# Mutating a minibinder against a Bacteroidota HMA domain-containing protein

The target, an HMA domain-containing protein from Bacteroidota: MNTVFTIEPGVEVLVFRTNIRFKKDLRQVSAALDNTPGIRRWNVDREDTDKVLRIESTRLQPADIIQLITAAGFHCEELPE

The starting minibinder, 77 residues long: SAEAMRILITRLFDRLERMMRGDEPLGEVMALYERIKRLVEAMRHGPSGPTLRRTLLFYKRKFLRYKKRKEAEARAQ

A model of the two together, with the target as the first chain:
């Protein structure tokens, strides 16, 4: 199957301020996010002073992500525009 | 079309990130960043507007860090 670009229905981007800081923290975050239905991709910009988490998702609300990250032991709030 | 524009802008974000990772000249990176800003603004009222704005917010922060680093490097020469 040749997949060049997905034309999937409305993938949304959500961005959050966090305290996900260390390489070991990414393992905890991965455990929370990698098996969550609706999350297509995620990454954390740990060079950013706000450790910005970017989520590509369908059908998930910001509160859902905040709950997952908070349960994993990290601070998470929507990044102000 | 709005779909075609969303696809174009997504590809431009990917290019912006690749250029920054590749340490491309600031002028070229800045020109692309400014082009992306204009396109996202043009899409502000479309169905992808909020998603594109949030993506732009993420990459704006990366670009401003890149710009500061490149400017500091230029002063040190």
């Amino acid at each position: 199957m040749n997949t060049v670009f997905t034309i999937e229905p409305g993938v949304e981007v959500l961005v959050f301020r966090t305290n996900i800081r260390f390489k070991k923290d990414l393992r905890q975050v991965s455990a929370a996010l990698d098996n969550t239905p609706g999350i297509r991709r995620w990454n954390v910009d740990r060079e950013d002073t706000d450790k910005v988490l970017r989520i590509e998702s369908t059908r998930l609300q910001p509160a859902d992500i905040i709950q997952l990250i908070t349960a994993a032991g990290f601070h998470c709030e929507e990044l102000p525009e | 079309s709005a779909e075609a524009m969303r696809i174009l802008i997504t590809r431009l974000f990917d290019r912006l990130e690749r250029m920054m990772r590749g340490d491309e000249p600031l002028g070229e990176v800045m020109a692309l960043y400014e082009r992306i800003k204009r396109l996202v603004e043009a899409m502000r009222h479309g169905p992808s507007g909020p998603t594109l704005r949030r993506t732009l917010l993420f990459y704006k922060r990366k670009f401003l860090r890149y710009k500061k680093r490149k400017e500091a490097e230029a002063r040190a020469q």

The binder's third helix lies across the target's strands and neighboring loops. There the target offers hydrophobic side chains (V13, L14, V15, V52 and L79), an acidic cluster (D45, E47, D48 and D50) and a further acid, E81, at its C-terminus.

Binder T51 and R54 meet the strand carrying V13, while binder R53 and L57 face the C-terminal end. Binder F58 rests near target V52, and binder R61, K62 and R65 form salt bridges with the acidic cluster. All structures and binding effects here are computed estimates that would need confirming by experiment.

## 1. T51->N

If the binder undergoes T51->N, its complex with the target is predicted to form less readily. Asparagine keeps threonine's contacts with target E12 and V13 and adds hydrogen bonds to the V11 and V13 backbone. Other polar contacts appear nearby, while binder L57 loses target E81. The new bonds may not repay the cost of stripping water from an amide.

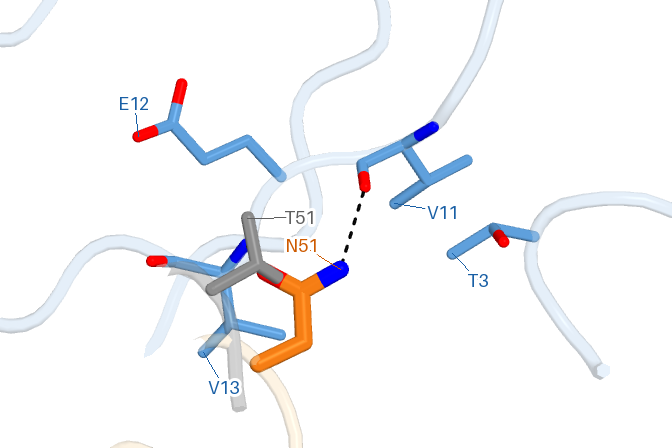
T51->N beside target V11, E12 and V13, with the old side chain gray, the new one orange and target residues blue. Only one of the repeated predictions is pictured each time, with dashes for its possible hydrogen bonds; the discussion ignores those that don't recur across predictions.

## 2. R54->K

Assuming the binder acquires R54->K, the modelled complex is less stable than the starting one. Arginine hydrogen-bonds to the backbone of target V13 and lies along V13, L14 and V15. Lysine keeps the charge but merely rests against V13, which suggests that charge alone is not enough here.

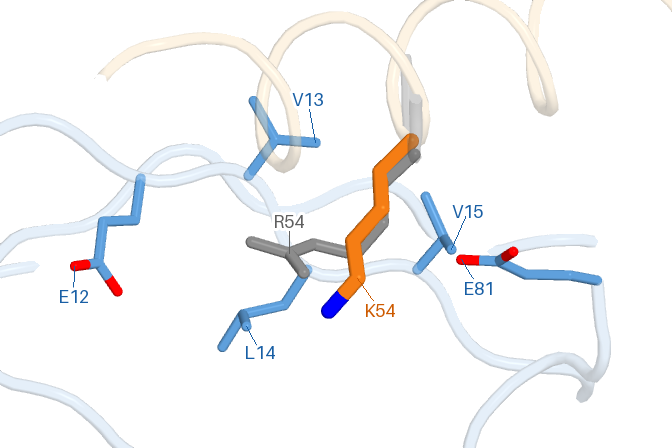
R54->K beside target V13, L14 and V15.

## 3. R54->F

The predicted binding change for R54->F is a decrease. The ring touches only target V15, the backbone hydrogen bond goes, and binder R61 loses target L79. A rigid aromatic may follow this strand less well than a flexible arginine. The starting design remains the running best.

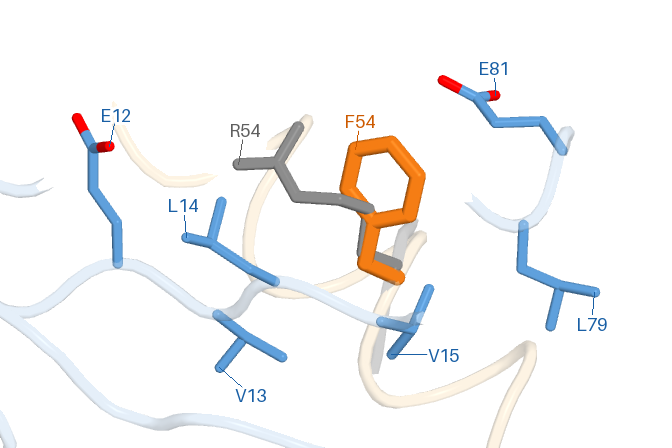
R54->F with target V13, L14, V15 and L79.

## 4. T10->Y/F58->W

The computed affinity conferred by T10->Y/F58->W exceeds that of the running best. On helix 1, threonine only grazes target F5, whereas tyrosine lies against T6 and I7. On helix 3, tryptophan keeps phenylalanine's contacts with target D45, V52 and R54 and adds N43.

Both larger side chains plausibly bury more surface, though neither can take the credit alone. Both are carried forward.

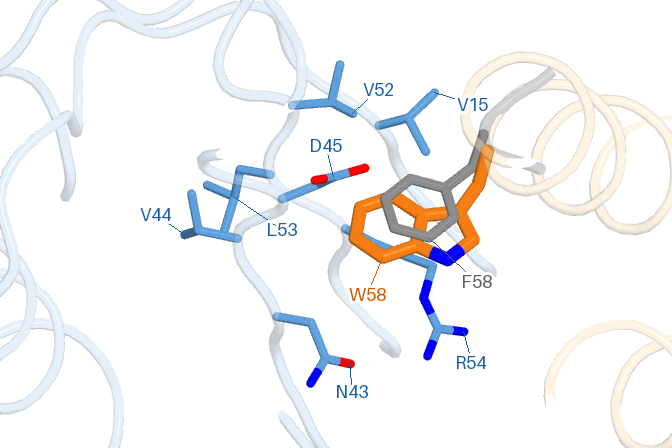
F58->W among target N43, D45, V52 and R54.

## 5. R54->K/W58->K

Put simply, R54->K/W58->K is expected to make this binder stick far less tightly. The variant cannot be placed reliably on the target, so its contacts are unknown. Lysine at 54 has already fared poorly, and removing the ring that covers target N43, D45, V52 and R54 probably compounds the loss.

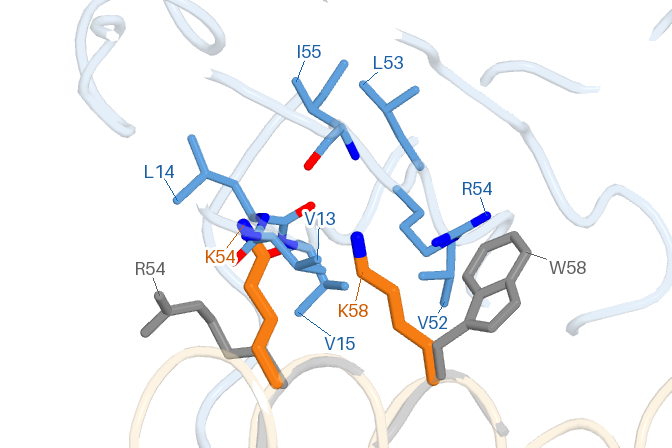
R54->K/W58->K laid onto the earlier design's pose, near target V13, V15, V52 and R54.

## 6. R11->A/R61->P

With R11->A/R61->P, the modelled complex seems more loosely bound. Binder position 11, on helix 1, hardly reaches the target in either form. Binder R61, however, forms salt bridges with target D48 and D50 and leans on V52 and L79, while proline contacts only D48. Proline also tends to disrupt helices, making it the likelier cause.

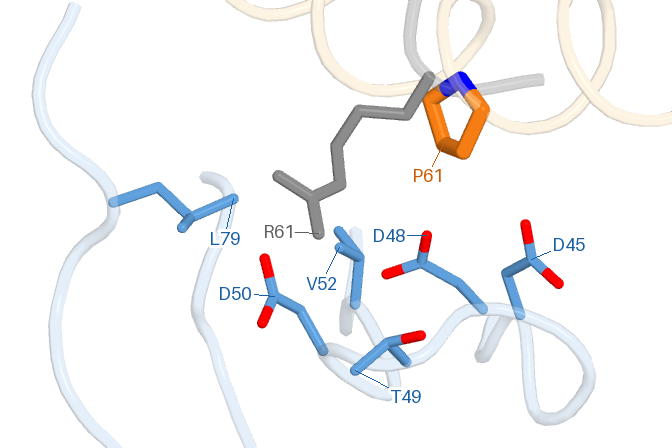
R61->P near target D48, D50, V52 and L79.

## 7. R61->D

If the binder undergoes R61->D, the complex is predicted to form far less readily. The salt bridges to target D48 and D50 vanish, along with the contacts to V52 and L79. Aspartate also puts a negative charge close to D48, so attraction probably turns into repulsion.

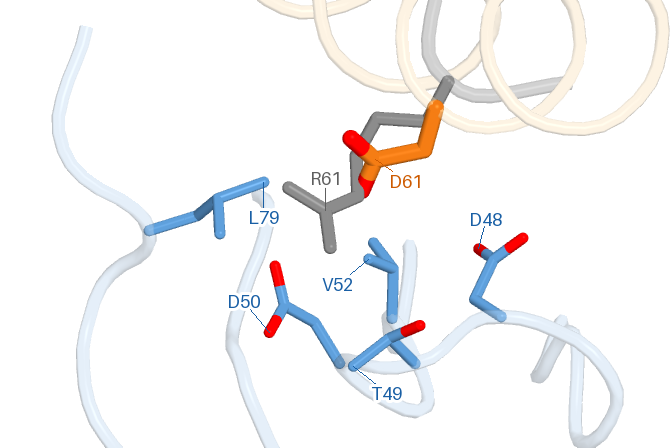
R61->D facing target D48, D50 and V52.

## 8. R54->V/R65->K

Assuming the binder acquires R54->V/R65->K, the complex is expected to be much less stable. Valine still touches target V13, L14 and V15, but its side chain cannot hydrogen-bond. Lysine at 65 retains the salt bridge to target D45 and loses E47, perhaps because its small charged tip spans neighboring acids less well than arginine's broad one. This design alone cannot separate the two effects.

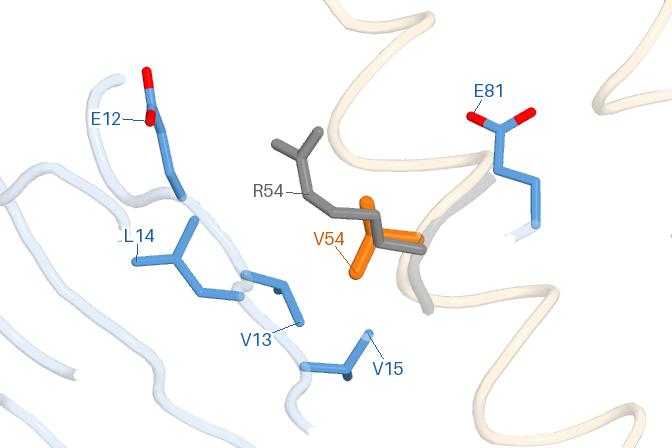
R54->V against target V13, L14 and V15.

## 9. R54->M

For R54->M, the predicted change in binding is about nil. Methionine gives up the hydrogen bond to target V13 and the contact with L14, resting on V13, V15 and E81. Binder T51 meanwhile gains contact with target I7 and a bond to the V11 backbone. These gains may offset the losses. The running best keeps its arginine.

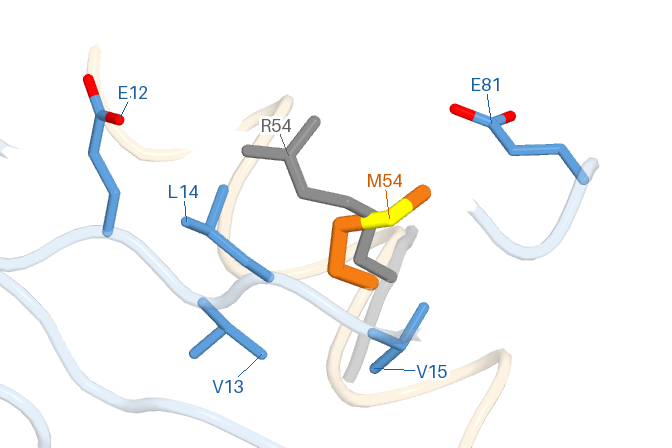
R54->M with target V13, V15 and E81.

## 10. R54->V

The computed affinity conferred by R54->V roughly equals that of the running best, which stays unchanged. Valine sits against target V13 and V15, and this hydrophobic fit apparently makes up for arginine's hydrogen bond. That points to R65->K, alone or in combination, as the source of the large loss in design 8.

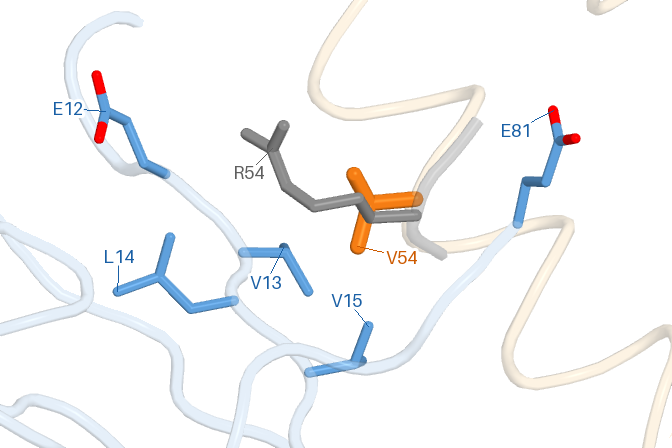
R54->V alongside target V13, L14 and V15.

## 11. R53->K

Put simply, R53->K is predicted to leave this binder sticking about as before. Lysine preserves the salt bridge to target E81 and also lies against that residue. Either positive side chain seems able to serve this lone acid. The mutation is not carried forward.

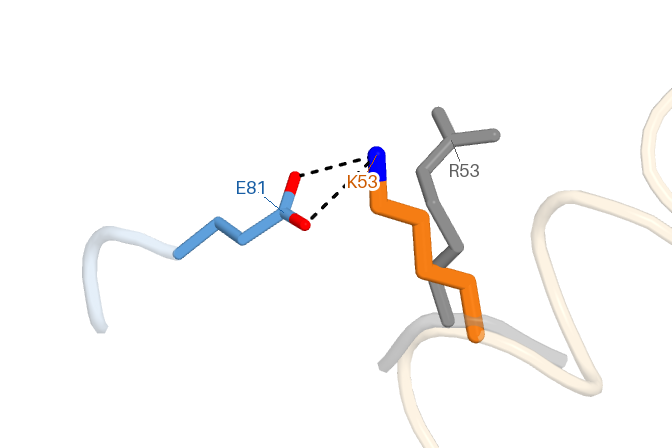
R53->K next to target E81.

## 12. R61->I

With R61->I, the modelled complex seems far more loosely bound. Isoleucine touches target D48 and V52, but it forms no salt bridges and misses L79. Since it introduces no negative charge, the result suggests that losing arginine's charge and reach is costly even without repulsion.

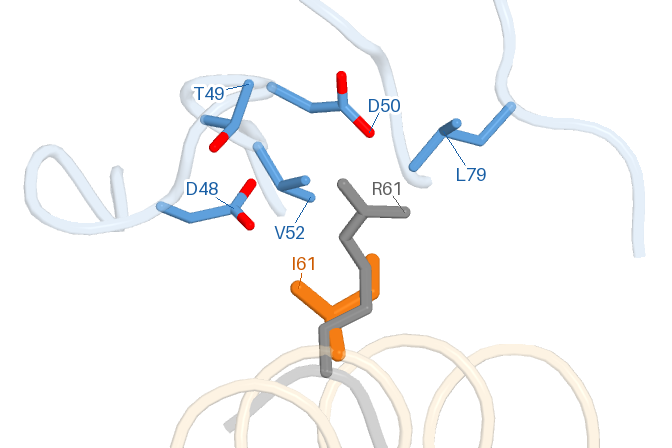
R61->I near target D48, D50, V52 and L79.

## 13. R54->L/L57->K

If the binder undergoes R54->L/L57->K, the complex is expected to form less readily. Leucine at 54 loses the backbone bond and touches only target V13. Lysine at 57 stays against target L79, adding a hydrogen bond to the P80 backbone and a salt bridge to E81. Thinner coverage of the strand may outweigh those additions, or position 57 may prefer a hydrophobic residue.

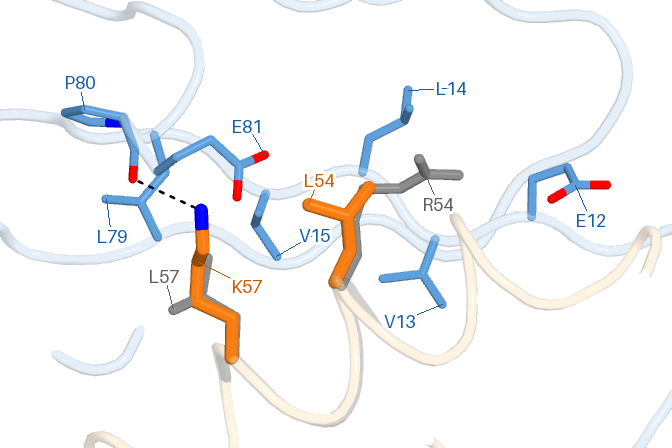
R54->L/L57->K with target V13, L79, P80 and E81.

## 14. R65->Y

Assuming the binder acquires R65->Y, the predicted complex is far less stable. Arginine pairs with target D45 and E47, whereas tyrosine finds no lasting contact. A neutral ring, despite its size, seems to offer this acidic surface little.

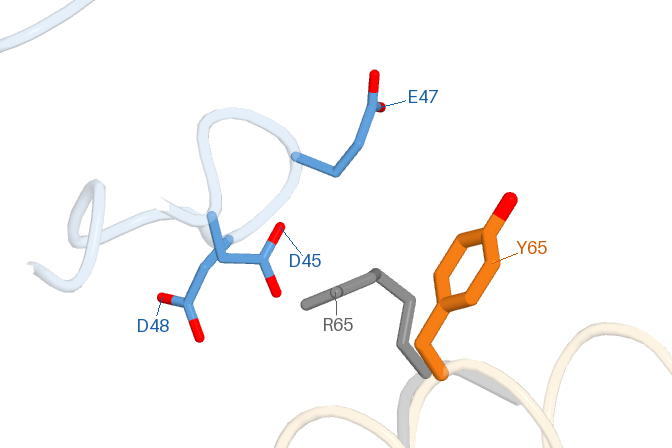
R65->Y beside target D45, E47 and D48.

## 15. R53->K/R65->V

The computed binding change for R53->K/R65->V is a large decrease. Lysine again holds target E81, but the short, uncharged valine loses D45 and E47. New contacts from binder D14 to target T3 and V4 evidently do not compensate. Because R53->K is about neutral alone, the change at 65 is the probable cause.

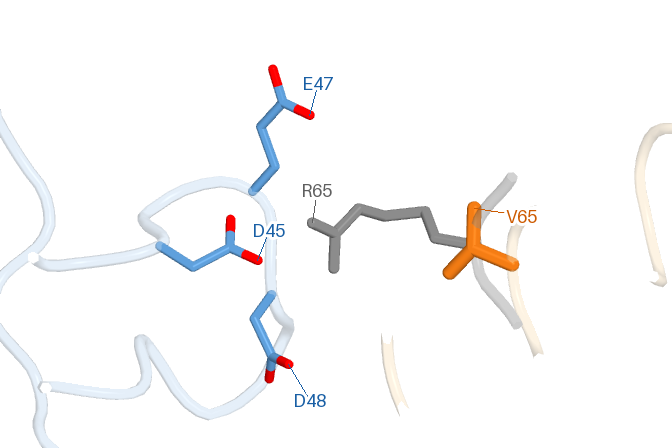
R65->V near target D45, E47 and D48.

## 16. R11->E

The predicted affinity conferred by R11->E about matches that of the running best. Arginine only brushes target F5, and glutamate makes no persistent contact. Reversing a charge probably matters little this far out on the rim of the interface. The running best keeps R11.

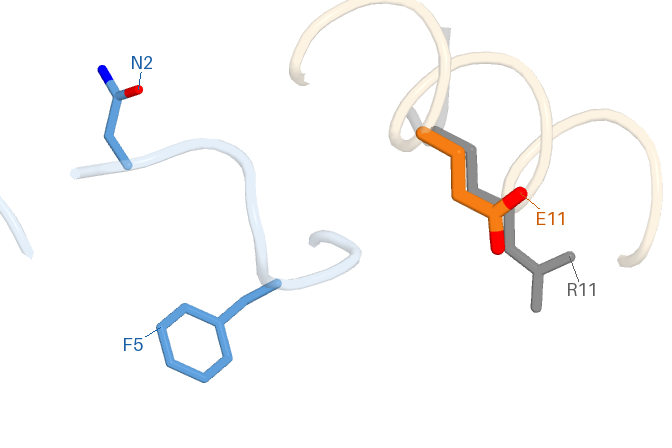
R11->E with target N2 and F5.

## 17. T51->S

Put simply, T51->S is predicted to make this binder stick more tightly. Threonine rests against target E12 and V13. Serine lets go of E12 but keeps V13 and hydrogen-bonds to its backbone, while binder W58 gains target V44. Dropping the methyl group may let the hydroxyl approach the strand at a better angle. This becomes the running best.

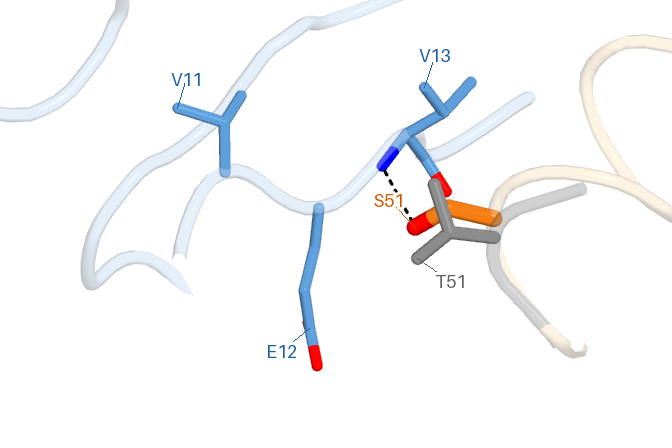
T51->S beside target V11, E12 and V13.

## 18. S51->K

With S51->K, the modelled complex seems much more loosely bound. Lysine trades serine's hydrogen bond for bonds to the backbone of target T6, E8 and V11. Binder W58 loses target V44, though other contacts appear elsewhere. The contacts do not explain so large a drop, but a long, charged side chain may be costly to accommodate here.

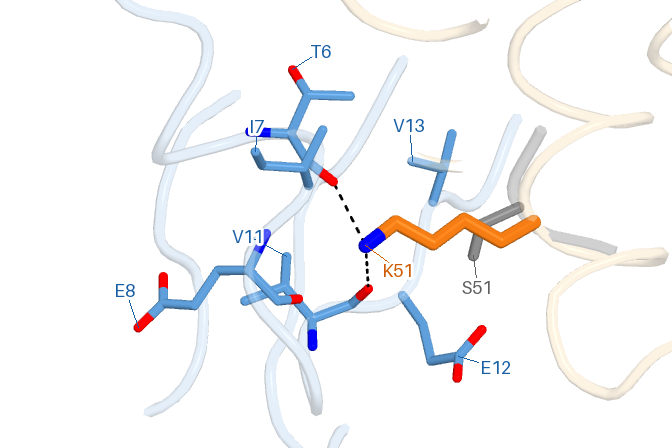
S51->K among target T6, E8, V11 and V13.

## The best design

Design 17, carrying T10->Y/T51->S/F58->W, is the best overall and is predicted to bind far better than the start, with a confidently modelled interface.

Its sequence: SAEAMRILIYRLFDRLERMMRGDEPLGEVMALYERIKRLVEAMRHGPSGPSLRRTLLWYKRKFLRYKKRKEAEARAQ

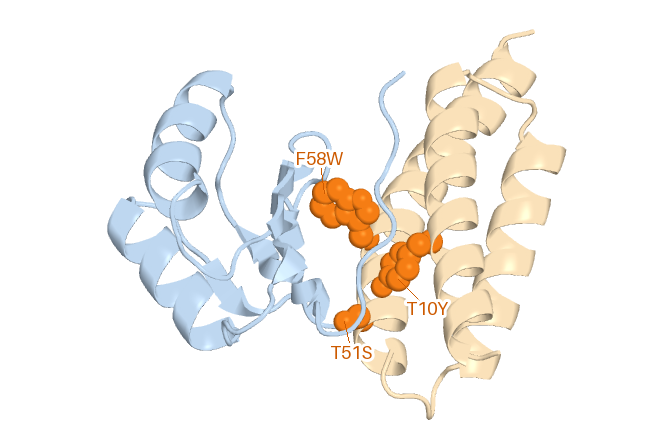
The final complex, with the target pale blue, the binder pale orange and side chains that differ from the start as orange spheres.

## What this target wants

The predictions favor arginine at binder positions 61 and 65, facing target D45, E47, D48 and D50, with binder K62 adding a salt bridge. Every design that replaces either arginine fares worse, usually much worse. Avoid neutral or acidic replacements, and do not assume that lysine will do.

Along the strands, they favor a small hydroxyl at binder position 51, where serine bonds to the target V13 backbone and the larger asparagine and lysine fall short. They also favor tryptophan at 58 together with tyrosine at 10, a gain seen only as a pair. In the best design, binder R6, Y10 and D14 extend the interface onto the target's N-terminal loop.

Binder position 54 accepts arginine, methionine or valine, each able to touch target V13 and another part of that strand. Lysine and phenylalanine cover less and do worse. Position 53 takes arginine or lysine, leucine remains the supported choice at 57, and position 11 tolerates a charge reversal. Throughout, extra hydrogen bonds alone are no guarantee of tighter predicted binding.